# A nanobody against a MoaD/ThiS family protein

The surface covered by this nanobody consisted of several loops and a short stretch of helix on a MoaD/ThiS family protein from Candidatus Yanofskybacteria. All structures and effects on binding described here came from a prediction model, not from laboratory experiments.

Target sequence: METEKPKDRNPSTKELEHTVTIGGKPEKVSLEPGARLSDLLKKFLKTHPGLNLAGHSILLNSRLINHHEGELKENPILVQPSTVTIAPRLSGG

Starting nanobody: QVQLVESGGGLVQAGASLRLSCAASGSISSGTNPSIGWYRQAPGKQRELVAAIEWDYGVPNYADSVKGRFTISRDRAKNMVYLQMNSLKPEDTAVYYCNFTWGYYSYDYQSWGQGTQVTVSS

Here is the predicted structure of the unmutated complex.
């Protein structure tokens, strides 16, 4: 049995499995509930070190999330499995 | 460090309403906009997040199982978080916990209350 004081390492807390799609390729990313969109993106980027969110649009469940160079202007709490789409930004040409 | 105390649980019949309160004491904010969540755990089941709200901006989010029936709110002046639960069902029976979470993933800084029992009889 394993214990952690800060978070108890409690296996009874239900994790949420999110999907991040870029280039049409979905990837699963699991986080404990209460994580923010920024946490999800940070975890995803650890396995995609060449990805720069500048020049990309970020959609959460099909809703555009504004950001400046990857700095989110809103940072929703993820309470259920969510889909994030990272797509090249087309509006400036 | 923040200490949390939940209240407002009880035994009610299906279709009834309850309002849960979470009183926070101690220092709440370092300016990091903590996530505030109501979790529930039924016997033999995993604890699940049902509603969350941003402390600084008040933006709520809900699990589908409670959307339209539960409302989370907070009062920063009183250091209170609330869960209004309407149209209660037997499946809502659980111990309800309030949680404040600061920081990045892996729950670097969390505070949990002791929980309050909600029992909904058919």
């Amino acid at each position: 049995m394993e214990t952690e004081k800060p978070k108890d390492r409690n296996p009874s807390t239900k994790e949420l499995e999110h999907t991040v799609t870029i280039g049409g390729k979905p990837e699963k990313v699991s986080l404990e509930p209460g994580a923010r969109l920024s946490d999800l993106l940070k975890k995803f980027l650890k396995t995609h070190p060449g990805l720069n969110l500048a020049g990309h649009s970020i959609l959460l469940n099909s809703r555009l999330i504004n950001h400046h160079e990857g700095e989110l202007k809103e940072n929703p709490i993820l309470v259920q499995p969510s889909t994030v789409t990272i797509a090249p930004r087309l509006s400036g040409g | 460090q923040v200490q949390l105390v939940e209240s407002g649980g009880g035994l009610v019949q299906a279709g009834a309403s309850l309002r849960l309160s979470c009183a926070a004491s101690g220092s709440i904010s370092s300016g990091t906009n903590p996530s505030i969540g109501w979790y529930r755990q039924a016997p033999g089941k995993q604890r699940e997040l049902v509603a969350a709200i941003e402390w600084d901006y008040g933006v709520p989010n809900y699990a589908d199982s409670v959307k339209g029936r539960f409302t989370i709110s907070r009062d920063r002046a009183k250091n209170m978080v609330y869960l209004q639960m309407n149209s209660l069902k037997p499946e809502d029976t659980a111990v309800y916990y309030c949680n404040f979470t600061w920081g990045y993933y892996s729950y670097d800084y969390q505070s949990w209350g002791q929980g309050t029992q909600v029992t909904v009889s058919s």

Residues are numbered sequentially along each chain, without an antibody numbering scheme, and belong to the nanobody unless marked as the target's. Each trial altered the parent sequence, meaning the best design so far.

At the start, framework residues Gln46 and Arg47 lay along target residues 11 to 14, and Leu49 rested on target Pro33 and Val79. Of the three binding loops, CDR1 met target Arg36, CDR2 covered target Ile77 and Val79, and CDR3 reached target Asp39.

## The flanks of the site and CDR1

Per the model, Asn61Phe with Tyr105Arg probably lowered affinity greatly in trial 1. Asn61 in CDR2 had rested against target Val79, and Tyr105 in CDR3 against target Asp39. Arginine might seem a natural partner for aspartate, but the variant could not be placed reliably on the target, and the parent sequence was kept.

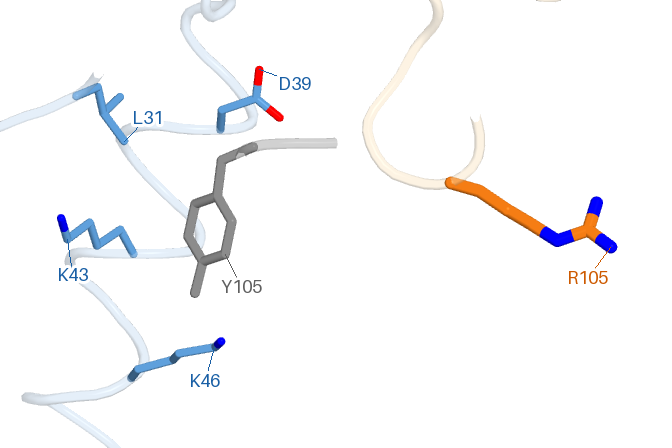
Tyr105Arg is overlaid on the earlier pose near target Asp39 and Lys43, with the old side chain gray, the new one orange and target residues blue. In every panel, a dashed line is a polar contact in that particular model; only those that persist from model to model count as bonds in the text.

For Asn33Tyr, Pro34Gln and Ala52Val, in trial 2, predicted binding improved. Position 33 in CDR1 kept its backbone hydrogen bond to target Arg36, and its new ring packed against target Arg36 and Asn75. Position 34 still only grazed the target, while Val52 in CDR2 offered target Ile77 a larger nonpolar side chain. Glu54 gained a salt bridge to target Arg36, although Ser35 and Gln46 each lost a contact. Better packing plausibly contributed, and all three mutations entered the parent sequence.

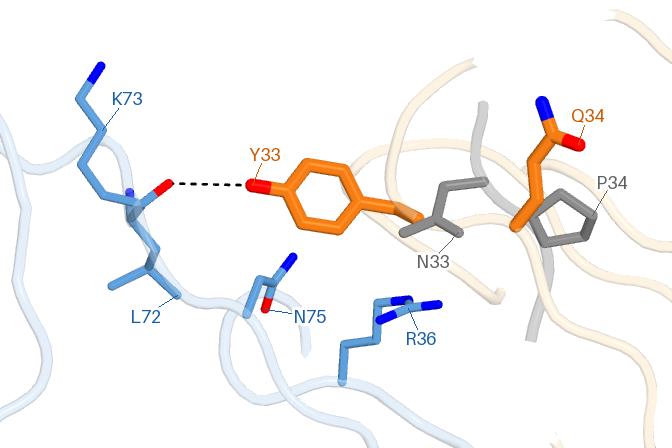
Asn33Tyr and Pro34Gln are shown with target Arg36, Lys73 and Asn75.

## The CDR3 tyrosines and their partners

With Tyr105Gly and Tyr107Arg, in trial 3, the interaction was predicted to be strongly disfavoured. Tyr105 had covered Ser38, Asp39 and Lys42 on the target helix. Tyr107 had packed against target Leu31, Glu32, Ala35 and Asp39 and hydrogen bonded to the backbone of target Glu32. No dependable complex emerged, perhaps because neither glycine nor a flexible, charged chain could replace a flat ring.

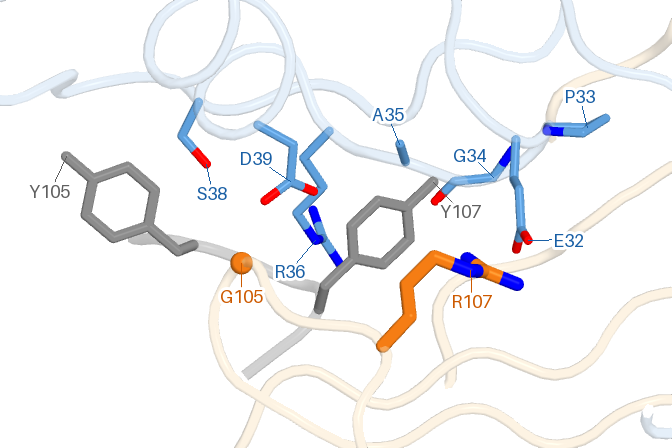
Tyr107Arg and Tyr105Gly are shown with target Glu32, Ala35, Ser38 and Asp39.

Against the parent sequence, Tyr33Leu with Tyr105Arg gave far weaker predicted binding in trial 4. The binding mode became uncertain once the rings beside target Arg36 and the target helix were both gone. Arginine at 105 may have been repelled by target Lys42 despite the nearby acid, although it was never tested alone.

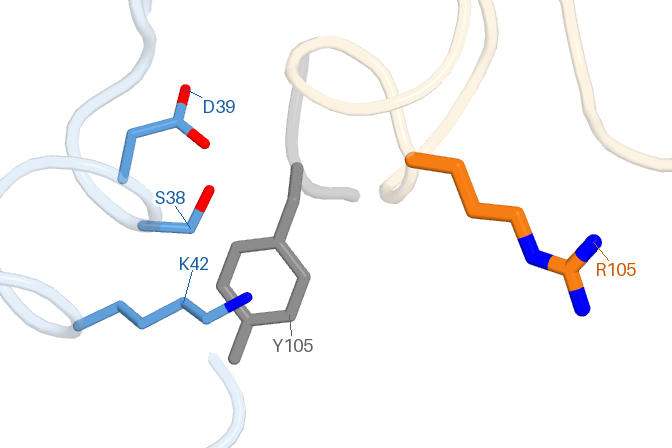
Tyr105Arg is overlaid on the earlier pose beside target Ser38, Asp39 and Lys42.

In trial 5, the model indicated that Tyr104Leu with Tyr107Phe probably reduced affinity sharply. Tyr104 had packed against target Ser38, Glu71 and Leu72, bonding through its backbone to target Ser38 and Asn75 and through its side chain to the backbone of target Leu72. Both mutations removed a hydroxyl that had bonded to the target's backbone, which may explain why no convincing pose remained.

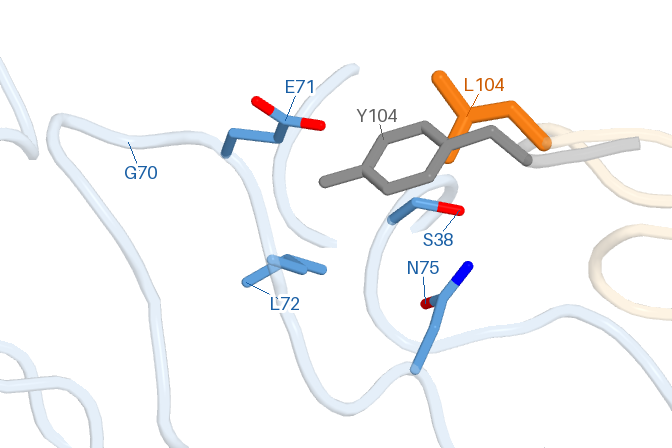
Tyr104Leu is shown with target Ser38, Glu71, Leu72 and Asn75.

For Glu54Leu, Asn61Asp and Tyr107Phe, in trial 6, computed binding deteriorated greatly. Leucine could not keep the salt bridge to target Arg36, aspartate put a charge where Asn61 had met nonpolar target Val79, and phenylalanine again lacked the hydroxyl. Any of these could have left the complex without a reliable pose.

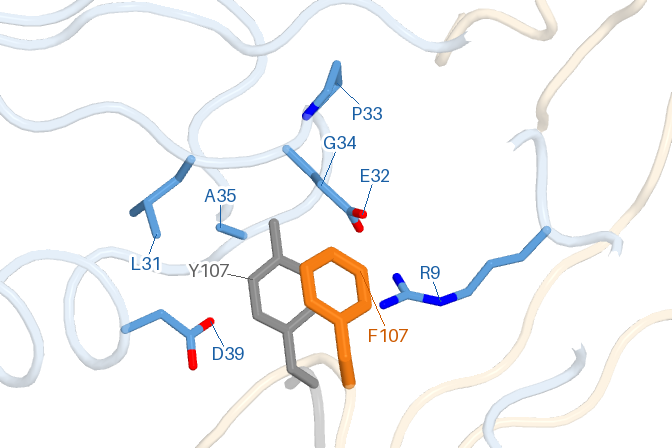
Tyr107Phe is shown with target Leu31, Glu32, Ala35 and Asp39.

Under Glu54Asp, Val59Ile and Tyr107Pro, in trial 7, the modelled interaction was heavily disfavoured. Aspartate kept the charge at 54 but had less reach toward target Arg36, and Val59 had made no lasting contact. Proline removed the ring at 107 and may also have distorted CDR3. The nanobody's placement was again uncertain.

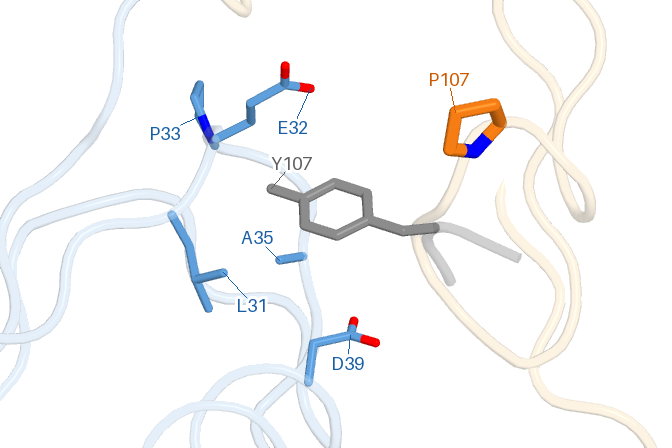
Tyr107Pro is overlaid on the earlier pose near target Leu31, Glu32 and Asp39.

Compared with the parent sequence, Tyr33Trp, Tyr104Phe and Tyr105Asn were predicted to bind far more weakly in trial 8. These mutations enlarged the ring beside target Arg36, removed the hydroxyl directed at target Leu72 and shrank the side chain covering the target helix. With no trustworthy pose, their effects could not be separated.

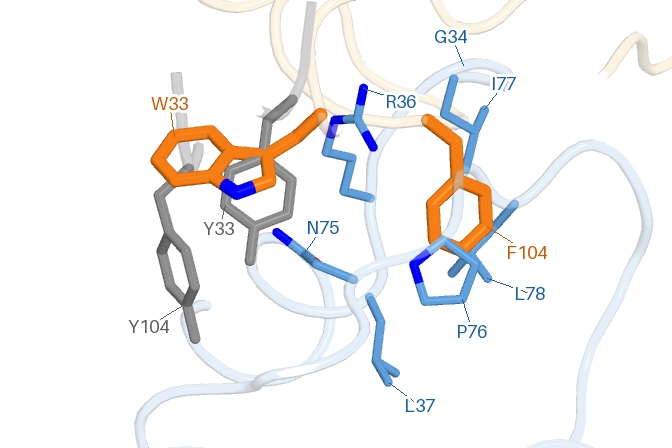
Tyr104Phe and Tyr33Trp are overlaid on the earlier pose near target Arg36, Asn75 and Ile77.

## The target's Lys73 loop and helix

According to the model, Tyr33Phe, Gln34Pro and Gln110Asn probably raised affinity in trial 9. Phe33 kept the backbone bond to target Arg36, but its ring now lay along target Lys73, Glu74 and Asn75. Neither the restored Pro34 nor Asn110 made steady contact. The pose shifted, giving Gly103 a backbone bond to target Arg36 while Tyr39 and Arg47 in the framework lost contacts. A ring without a hydroxyl may have fitted this loop better, although proline could also have stiffened CDR1. This variant became the parent sequence.

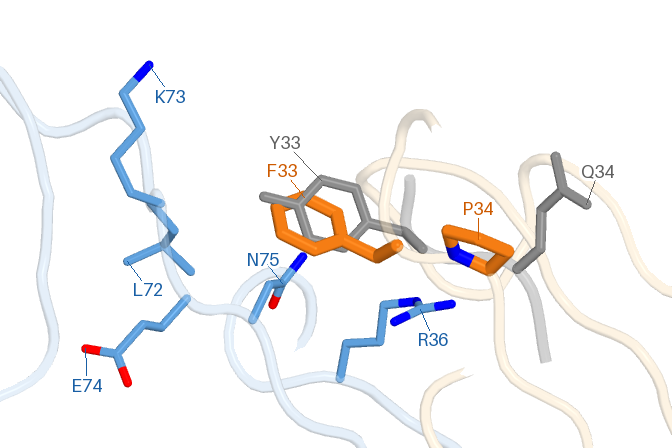
Tyr33Phe and Gln34Pro are shown with target Arg36, Lys73, Glu74 and Asn75.

For Asn61Phe, Thr101Trp and Ser106Trp, in trial 10, predicted binding fell steeply. Asn61 had touched target Val79, Thr101 had brushed target Arg36 and Ile77, and Ser106 had bonded to target Asp39 through both backbone and hydroxyl. The model found no reliable pose, possibly because three bulky rings crowded places that had held small polar residues.

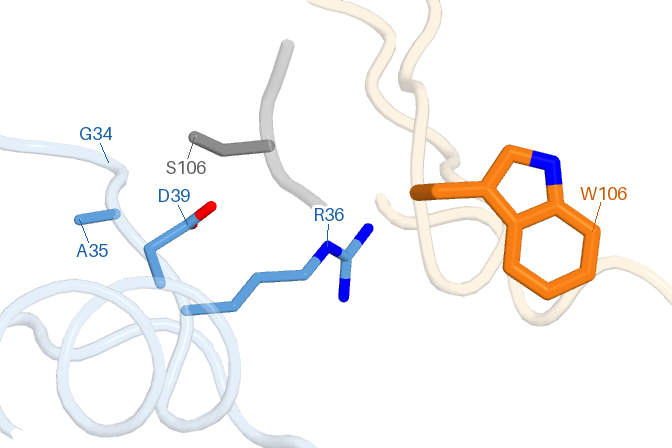
Ser106Trp is overlaid on the earlier pose near target Ala35, Arg36 and Asp39.

With Phe33Tyr, Ser35Tyr and Tyr105Phe, in trial 11, the interaction was expected to be strongly disfavoured. No credible complex was obtained. Because an earlier parent sequence had accommodated Tyr33, the likelier causes were crowding at 35, where serine had only skimmed target Arg36 and Ile77, or loss of the hydroxyl at 105.

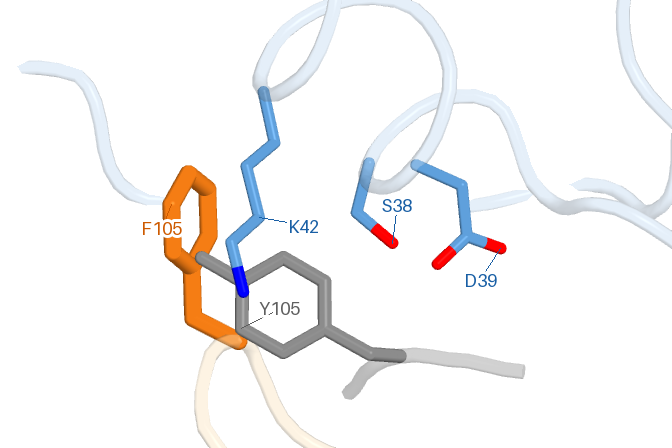
Tyr105Phe is overlaid on the earlier pose beside target Ser38, Asp39 and Lys42.

Relative to the parent sequence, Tyr104Thr with Tyr107Trp gave much weaker computed binding in trial 12. Threonine made only glancing contact with target Ser38 and Asn75, losing the tyrosine's packing and hydrogen bonds. Position 107 had no steady contact in this parent sequence or in the variant, so position 104 was the more probable cause.

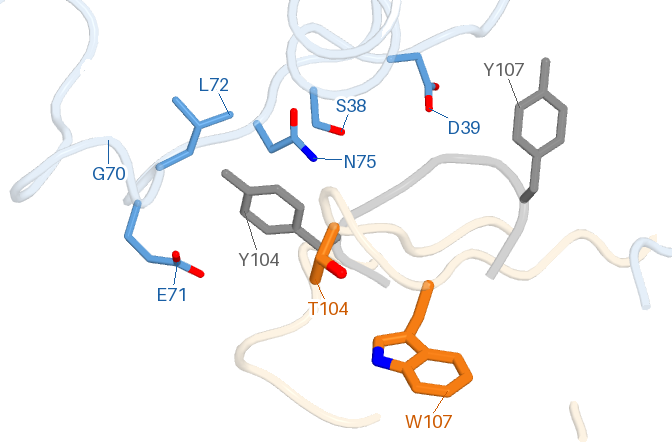
Tyr104Thr and Tyr107Trp are shown with target Ser38, Asp39, Leu72 and Asn75.

In the model, Phe33Ile, Ser35Gly and Tyr105Trp probably lowered affinity greatly in trial 13. Ile33 only grazed target Arg36, Gly35 stayed marginal, and Trp105 lost hold of the target helix. The pose moved, and Arg47 and Thr101 gained contacts while Gly103 lost its bond to target Arg36 and Tyr104 left target Ser38. The gains apparently could not compensate for the loosened CDR1 and CDR3.

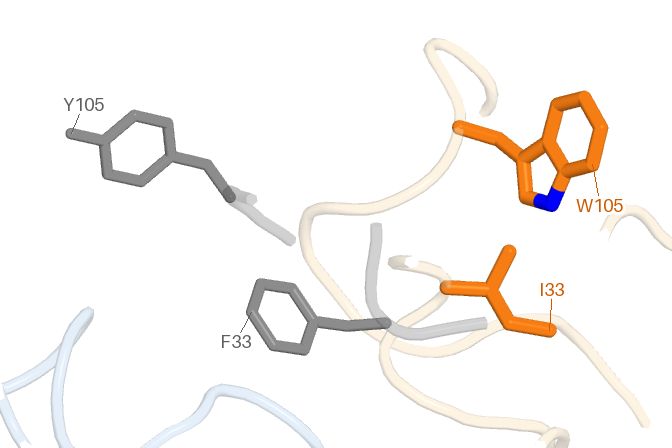
Phe33Ile and Tyr105Trp are shown with the old binder overlaid on the new pose, with no target residue close enough to draw.

## Around target Arg36 and Asp39

For Thr32Ile, Phe33Asn and Pro34Ala, in trial 14, predicted binding deteriorated. Asn33 hydrogen bonded to target Asn75 but gave up the ring's packing and the backbone bond to target Arg36, which Ile32 and Ala34 merely brushed. The pose shifted, and Gln46 and Arg47 gained bonds to target Ser12 and Thr13. These polar contacts seemed a poor exchange for the ring.

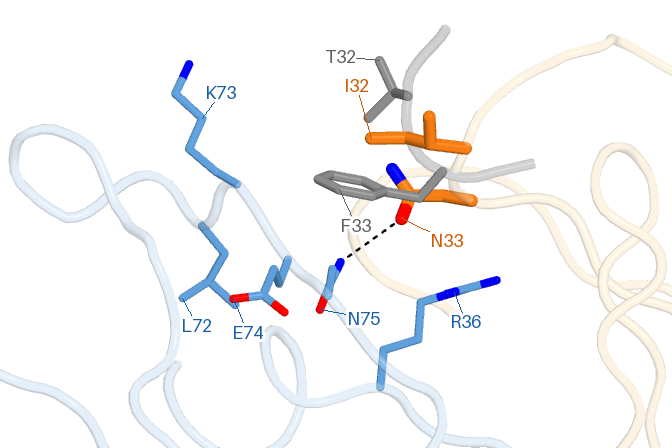
Phe33Asn and Thr32Ile are shown with target Arg36, Lys73, Glu74 and Asn75.

Under Ser35Ala with Trp102Ser, in trial 15, the modelled interaction was strongly favoured. Both positions touched the target only lightly before and after, Ala35 ending beside target Ile77 and Ser102 beside target Arg36. Elsewhere, Ser106 gained packing on target Ala35, and Tyr107 a hydrogen bond to target Lys42. The mutated residues' own contacts did not explain the gain, but removing bulk may have let CDR3 settle more closely. Both mutations joined the parent sequence.

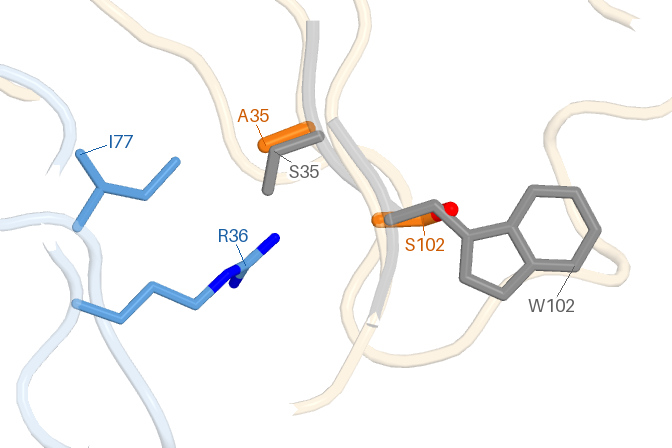
Ser35Ala and Trp102Ser are shown with target Arg36 and Ile77.

Against the new parent sequence, Phe33Asp with Pro60Thr gave far weaker predicted binding in trial 16. Asp33 kept the backbone bond to target Arg36 but lost the packing along target residues 73 to 75, and its charge may have been unwelcome near target Glu74. Position 60 stayed out of contact. Ser106 lost its packing on target Ala35, and new hydrogen bonds from Tyr39, Arg47 and Thr101 did not offset the losses.

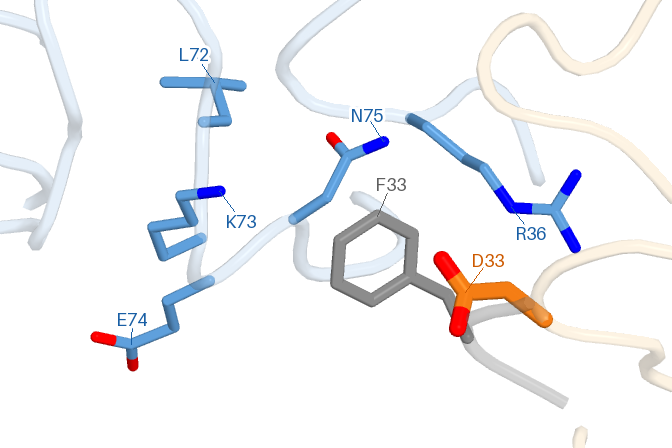
Phe33Asp is shown with target Arg36, Lys73, Glu74 and Asn75.

By the model's account, Glu54Pro, Tyr105Ile and Ser106Glu probably cut affinity severely in trial 17. Glu54 by then only skimmed target Pro76, though proline could have strained CDR2. Isoleucine removed the ring from the target helix, and glutamate set a like charge where serine had bonded to target Asp39. No reliable pose survived.

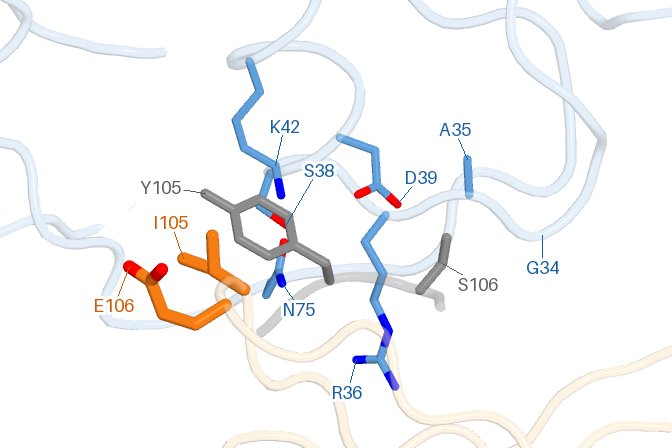
Tyr105Ile and Ser106Glu are shown with target Ala35, Ser38, Asp39 and Lys42.

For Phe33Asn, Val52Ala and Gly103Ser, in trial 18, computed binding declined greatly. The first two restored smaller starting residues against the target's Lys73 loop and Ile77. The third added a side chain where the glycine backbone had bonded to target Arg36, possibly disturbing that geometry. The model could not dock this variant with any certainty.

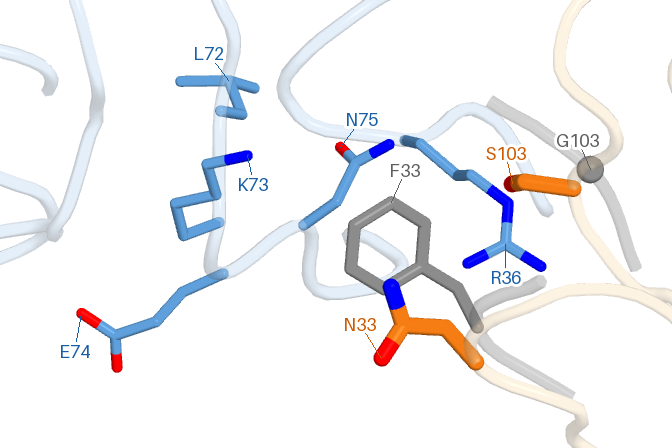
Phe33Asn and Gly103Ser are overlaid on the earlier pose near target Arg36, Lys73 and Asn75.

## What the target asked of a binder

The best design came from trial 15 and differed from the start by Asn33Phe, Ser35Ala, Ala52Val, Trp102Ser and Gln110Asn. Its interface was modelled with confidence, and its predicted binding was far stronger than that of the starting nanobody.

Final nanobody: QVQLVESGGGLVQAGASLRLSCAASGSISSGTFPAIGWYRQAPGKQRELVAVIEWDYGVPNYADSVKGRFTISRDRAKNMVYLQMNSLKPEDTAVYYCNFTSGYYSYDYNSWGQGTQVTVSS

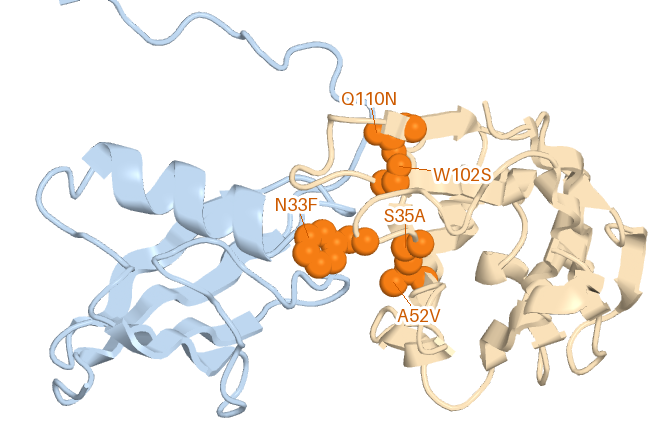
The final complex is shown with the target pale blue, the nanobody pale orange and the side chains that differ from the start as orange spheres.

Because mutations always came in groups, each positional preference remained an inference. The predictions favoured a CDR3 with Tyr104 against target Ser38 and Leu72, Tyr105 across the target helix, and a small hydrogen-bonding Ser106 at target Asp39. Tyr107 reached target Lys42, although its contacts varied between designs. Target Arg36 was held by the backbones of Gly103 and Phe33, whose ring covered target residues 73 to 75.

Around this core, the predictions favoured small side chains at 35 and 102, nonpolar Val52 on target Ile77, and Asn61 against target Val79 and Gln80. Gln46, Arg47 and Leu49 supplied framework support. The predictions disfavoured variants that replaced the CDR3 tyrosines, even with other aromatics, put a nonaromatic residue in place of the ring at 33, or introduced bulk or charge at 61 or 106.